# Designing a minibinder for an Mrr-like N-terminal domain

A bulky tryptophan sits near the end of one of the target's helices, at the edge of a surface lined with leucines and phenylalanines and bordered by charged side chains. The target is a restriction system protein from Chloroflexota with an Mrr-like N-terminal domain, and the binder is a helical miniprotein of 65 residues. Every structure and outcome here is computed, and none rests on a binding experiment.

Target sequence: MNDRDVMPAFDMLMEELDAIVTHLNQQGAQLMQAKEYAQAREVIVKAEAVLAFQAKVKALQEEWVRLSVSSSKKTPRKKQPGQRVMTTMLKQGLRTPNEAFMLPILQALVQLGGSGRVIEVLDRVERMMKEQLNKYDYESLPSNPKELRWRNNAQWARLNLVQAGYLASDSPRGIWEISEAGRALVLEAKE

Starting binder: MSFKKLLGKLSKEERKILIKIFELLLELRKEFPDHPIFQGLEEKFYDNTGVDMDEVEEAFEEAAQ

Backbone model:
Amino acid sequence: MNDRDVMPAFDMLMEELDAIVTHLNQQGAQLMQAKEYAQAREVIVKAEAVLAFQAKVKALQEEWVRLSVSSSKKTPRKKQPGQRVMTTMLKQGLRTPNEAFMLPILQALVQLGGSGRVIEVLDRVERMMKEQLNKYDYESLPSNPKELRWRNNAQWARLNLVQAGYLASDSPRGIWEISEAGRALVLEAKE
Amino acid sequence: MSFKKLLGKLSKEERKILIKIFELLLELRKEFPDHPIFQGLEEKFYDNTGVDMDEVEEAFEEAAQ
Repeated sequence: MNDRDVMPAFDMLMEELDAIVTHLNQQGAQLMQAKEYAQAREVIVKAEAVLAFQAKVKALQEEWVRLSVSSSKKTPRKKQPGQRVMTTMLKQGLRTPNEAFMLPILQALVQLGGSGRVIEVLDRVERMMKEQLNKYDYESLPSNPKELRWRNNAQWARLNLVQAGYLASDSPRGIWEISEAGRALVLEAKE
Repeated sequence: MSFKKLLGKLSKEERKILIKIFELLLELRKEFPDHPIFQGLEEKFYDNTGVDMDEVEEAFEEAAQ
């Protein structure tokens, strides 16, 4: 990993923390609408902690940039964020939506005996969805050229499945596990 | 690339910044243990950087001994 590889890692962390905050805000709003105020307060506290964490990451990113400027005549230039965002937004309507991965993930886990490593699960999901996945699904993220869009979207679908109770919330790192509710959903889908 | 090998390739100032990032990620792990949202963050971090947070945690614990 060189200096240029470090900046993409900072960008990735900032993007993922933003996405986590967005998800928590949506969850909190739903809990408030359902009058689940205690749970909503817990989600708000969590969102505040993530925002504080993100601020610390951003400060370190800025410090890294200052070191690059002070130690070199060459100025590292980042891609224009606005252009990247617009390209992503235009292509998002052509990609397989996050929700489309939810049932395939559960089905893959049942085929694996109820749990599996992320790579094993996503390999099966790809095979199940090969006629649905298109060239836009196989594009790399602008902020992270090592990650394919469909894999990123599938991982967001996994998060939704955990929040909905269809996947276990206490799985070992890198392991996805189906819950009893998830198994029931797979059985219902066969009908 | 291993965590310790990565640090050896950097300047003193650059190592300080990366160590602070790793410290922040370990704080997040400790504050939200086994939380699926933050497990997902660590998985994506590993996929994008090759840095395993178990290895980082072990190295920091060894340094604290």

Each design is compared with the parent sequence, meaning the best binder so far. Mutations are always in the binder and are dropped unless said to be carried forward.

## The contact faces of helices 2 and 3

Q: Binder K44, in helix 3, lies against target E16 and forms a salt bridge with it. What does K44Q do?

A: The design ranks lower, and no reliable binding pose emerges. Glutamine is polar but uncharged, so the likely cost is the lost attraction to the glutamate.

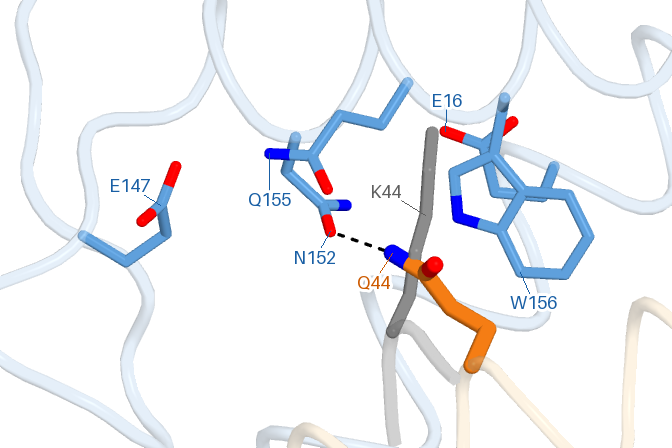
K44Q near target E16, E147 and N152, with the old side chain gray, the new one orange and target residues blue. Here and below, any dashes link polar atoms that lie close in one sampled model; some don't hold up in repeat predictions, and the text doesn't count them.

Q: How do K9D, L24F and E43K fare together? Binder K9 grazes target M1, L24 rests on target F53 and K56, and E43 has no stable partner.

A: The combination is predicted to weaken binding, and the binder's placement becomes uncertain. The larger ring may crowd position 24, or the charge reversals may be unfavorable, but their effects cannot be separated.

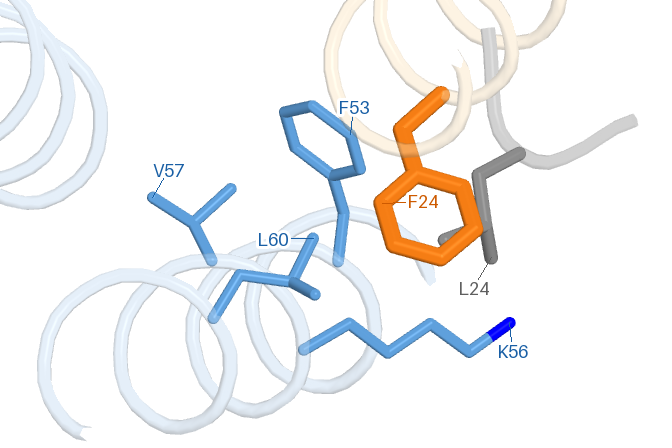
L24F beside target F53, K56, V57 and L60.

Q: What about E14W, N48Y and D54W together? Binder E14 touches target W64 and lies near the like-charged target D3, N48 brushes target M12, and D54 makes no lasting contact.

A: This design ranks far lower and yields no trustworthy pose. The added aromatic bulk may be hard to accommodate, though no single mutation can be blamed.

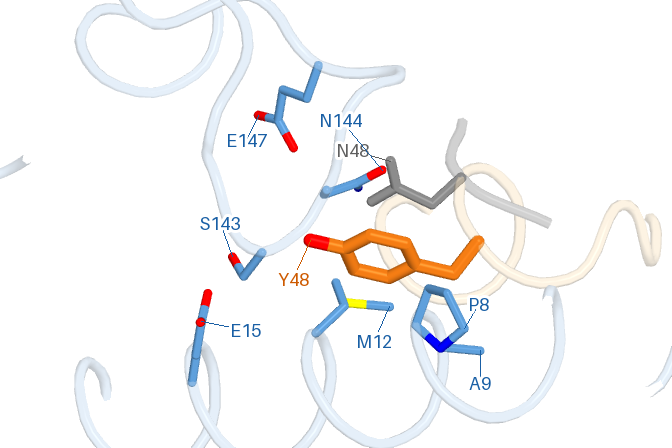
N48Y, laid onto the parent's pose, near target A9, M12, N144 and E147.

Q: Binder I21, in helix 2, sits against target F10, V57 and L60. Does I21L matter?

A: The modelled interaction gets much stronger, and I21L is carried forward. Leucine keeps those partners and adds target L13. Binder L10 now reaches target W64 and binder L24 reaches target L60, while binder L18 leaves W64. Leucine branches farther from the backbone than isoleucine, which probably suits both the helix and the shape of this hydrophobic patch.

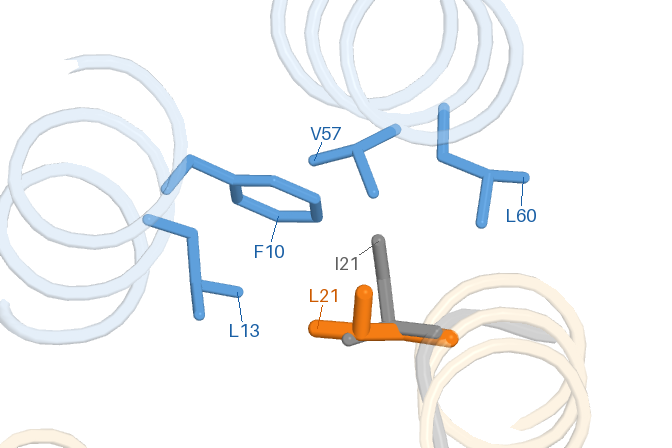
I21L among target F10, L13, V57 and L60.

## Charged residues around the rim

Q: Binder D54, in helix 4, touches target P142 in the current parent sequence. What follows from D54N?

A: It is predicted to be neutral. The pose shifts, and the asparagine only skims target P142 and S143, suggesting that the charge at this peripheral position contributes little.

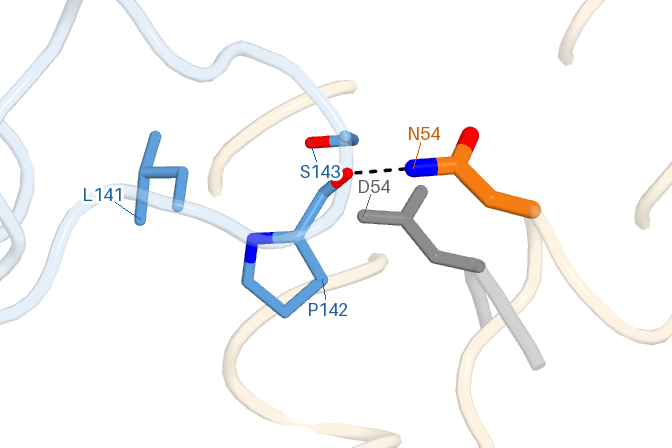
D54N near target L141, P142 and S143.

Q: Binder E43 now forms a salt bridge with target R95. What happens with the shorter side chain of E43D?

A: The mutation is predicted to be tolerated, with little change in rank. The binder moves, and the aspartate finds no regular partner. The bridge to target R95 therefore seems dispensable.

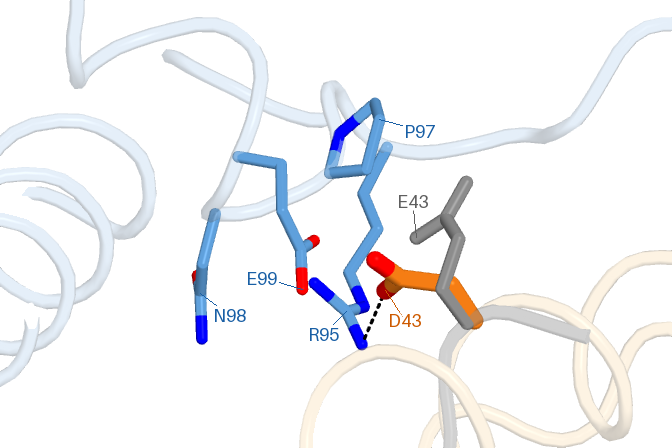
E43D near target R95, P97, N98 and E99.

Q: Binder E42, in helix 3, has no consistent contact with the target. What is the effect of E42V?

A: It is predicted to be highly damaging. Valine makes no stable contact either, but the pose shifts: binder L24 loses target V57 and binder I37 loses target L159, despite gains elsewhere. Local contacts do not explain the result, though valine's poor fit in helices may contribute.

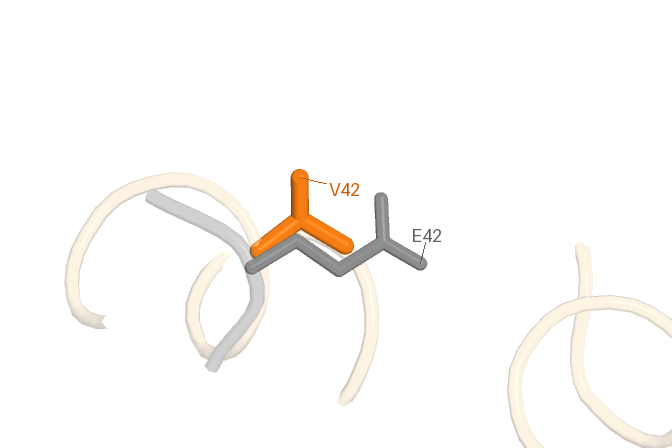
E42V, with no target residue close enough to be drawn.

Q: Binder K20, in helix 2, leans on target L60. How does K20I compare?

A: The design ranks much lower. Isoleucine still touches target L60, while binder L24 loses target V57 and binder L18 regains target W64. These small changes hardly account for the drop. A long, flexible, charged side chain may suit this edge better than a short, branched one.

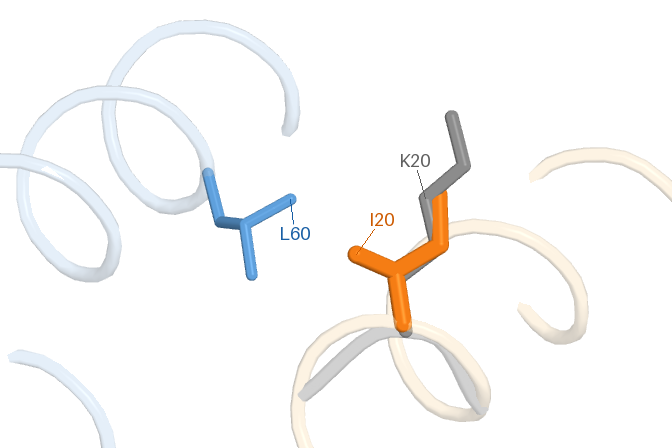
K20I beside target L60.

## The middle of the interface and the connecting loop

Q: Binder L41, in helix 3, contacts target L13 and E16. What does L41K bring?

A: The modelled interaction gets far weaker, and no dependable pose is found. Although lysine could in principle pair with target E16, it probably puts a charge where nonpolar packing is needed.

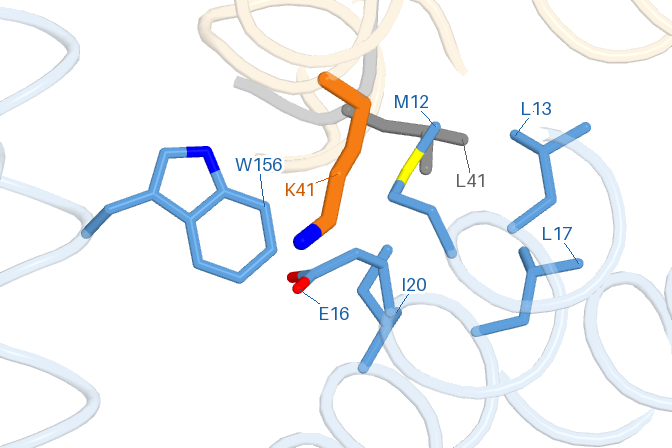
L41K, laid onto the parent's pose, among target L13, E16, L17 and I20.

Q: How do K9V, L25F and D47L perform together? Binder K9 lightly touches target M1, L25 rests on target F53, and D47 forms a salt bridge with target R95.

A: The set is predicted to be beneficial and is carried forward. In a shifted pose, binder V9 has no regular partner, F25 touches target L13 as well as F53, and L47 trades the salt bridge for target V118 and I119. The backbone of binder P36 gains a hydrogen bond to target R158, while binder L21 and L24 lose target V57. Broader hydrophobic contact is a plausible cause, but no mutation can be credited alone.

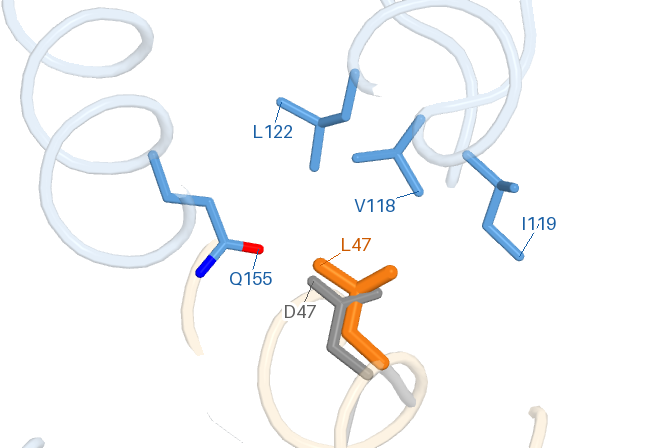
D47L near target V118, I119, L122 and Q155.

Q: Binder H35, in the loop between helices 2 and 3, lies against target K46. What changes with H35D?

A: Binding is predicted to strengthen, so H35D joins the parent sequence. Aspartate keeps the contact and adds a salt bridge to target K46, which binder F38 now also touches. A negative charge probably complements the lysine better than a mostly neutral histidine does.

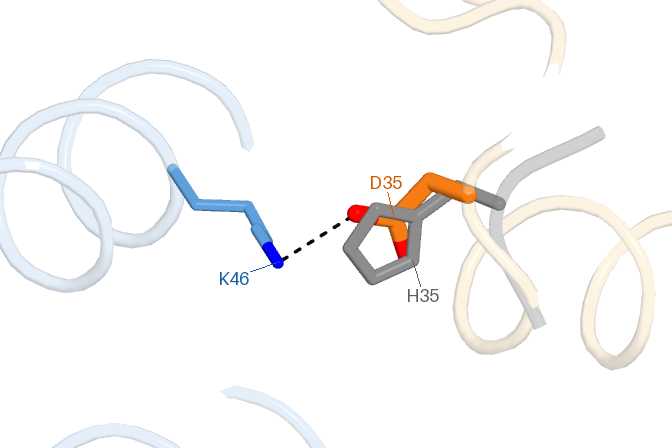
H35D beside target K46.

## Helix 1 and the neighboring contact faces

Q: Binder L6, in helix 1, makes only glancing contact with target V6. What does L6M do?

A: The rank is essentially unchanged. Methionine grazes target M1 instead, so neither side chain appears to bury enough surface to matter.

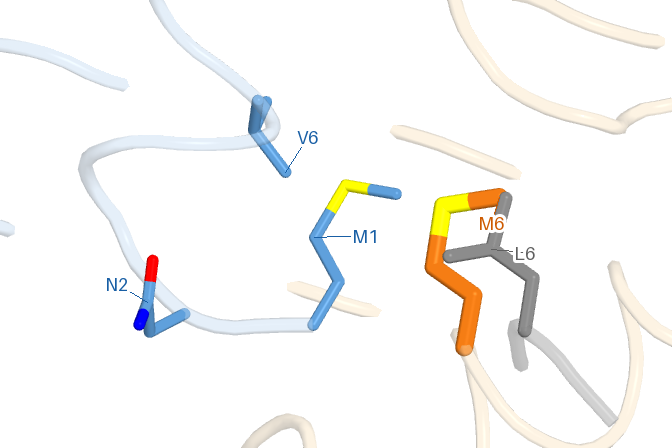
L6M near target M1, N2 and V6.

Q: Binder E14, in helix 2, sits against target W64. How does E14M fare?

A: It is predicted to be deleterious. Methionine touches target W64, L67 and S68, but binder I17 loses target L67, and the salt bridge that binder K20 has by now formed with target E63 disappears. The new contacts may come at the expense of more useful ones along the helix.

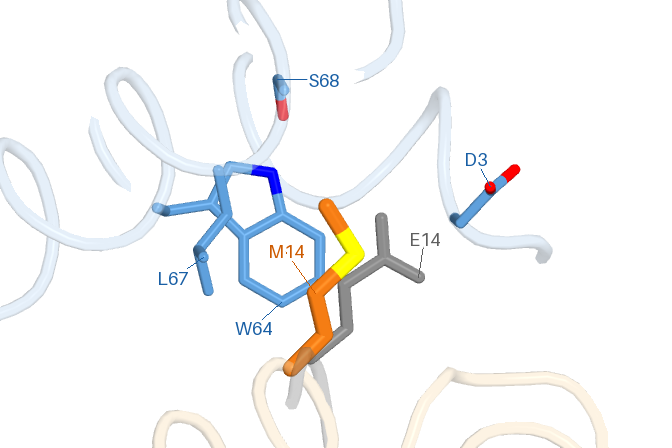
E14M near target D3, W64, L67 and S68.

Q: Binder L18, further along helix 2, rests on target V6. What is the result of L18A?

A: The modelled interaction gets weaker. Alanine has no lasting contact with the target, presumably because a methyl group is too short to cover this hydrophobic spot.

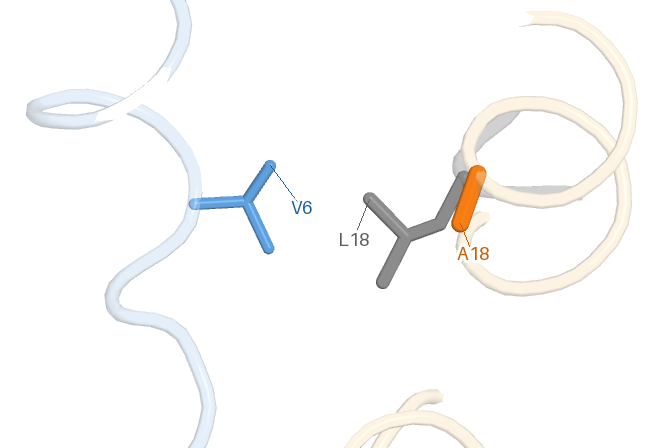
L18A beside target V6.

Q: Binder M1, at the start of the chain, has no regular target partner. Does M1V make a difference?

A: The mutation is predicted to be neutral. Valine also stays clear of the target, as might be expected at a loose chain end.

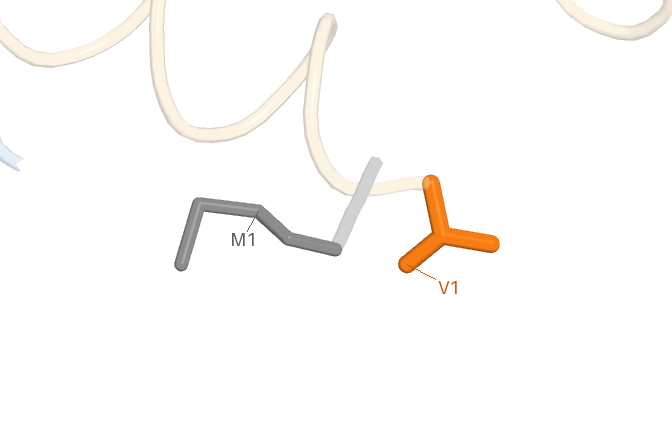
M1V, with no target residue near enough to appear.

Q: Binder L41 now nestles among target L13, E16, L17 and I20. What happens with L41R?

A: It is predicted to weaken binding greatly. Arginine keeps target E16 and I20 but loses both leucines, and binder L21 also loses target L13. As with lysine, the likely problem is a charged side chain in a mostly hydrophobic pocket.

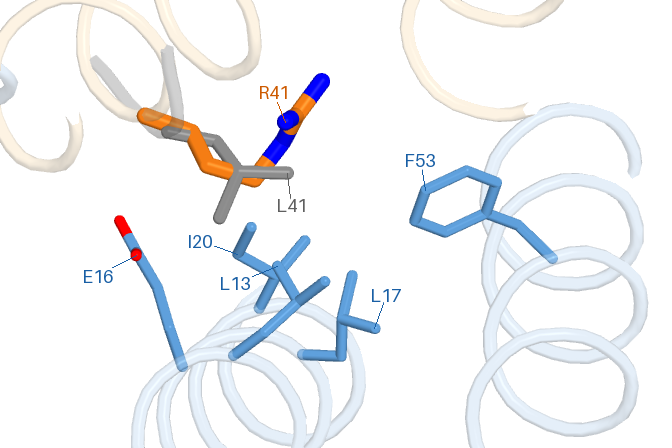
L41R among target L13, E16, L17, I20 and F53.

Q: Binder L6 just brushes target V6. What about the charged replacement L6D?

A: This design ranks about level with the parent sequence. Aspartate makes no persistent contact. Together with the methionine result, this suggests that position 6 contributes little to the interface.

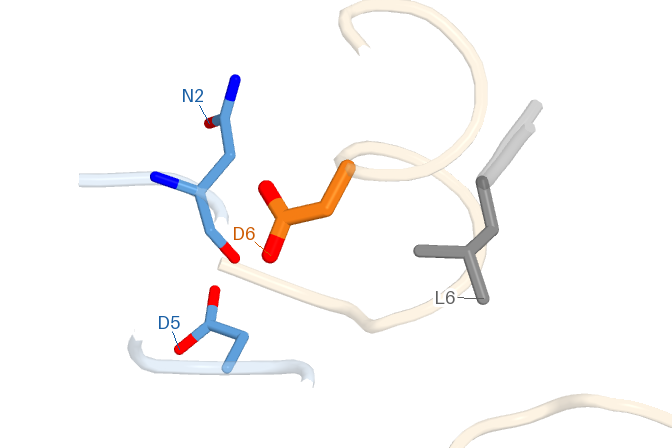
L6D near target N2 and D5.

## What this target wants from a binder

The best design carries K9V, I21L, L25F, H35D and D47L. It ranks far higher than the starting binder, and its interface is predicted with confidence.

Final binder: MSFKKLLGVLSKEERKILIKLFELFLELRKEFPDDPIFQGLEEKFYLNTGVDMDEVEEAFEEAAQ

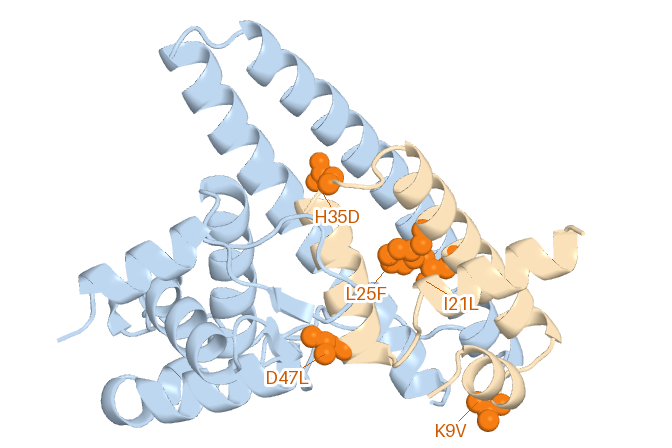
The final complex, with the target pale blue, the binder pale orange and the side chains that differ from the start as orange spheres.

The predictions favor a hydrophobic center. Binder position 21 does better with leucine than isoleucine against target F10, L13 and L60. Position 41 suits leucine against target L13, L17 and I20, and position 18 needs more reach than alanine offers. Binder F25 on target F53 and L47 on target I119 fit this pattern, although they were only tested together with V9. Binder I17, L24, I37, F38 and F45 complete the modelled nonpolar face.

At the rim, the models favor complementary charges: aspartate at binder position 35 for target K46, lysine at 44 for target E16 and E147, and lysine at 20 near target E63. Binder positions 1, 6, 43 and 54 tolerate the single mutations tried.

The predictions argue against a positive charge at binder position 41, glutamine at 44, and the hydrophobic replacements E14M, K20I and E42V. The E42V result also warns that a residue with no stable target contact can still matter greatly to predicted binding.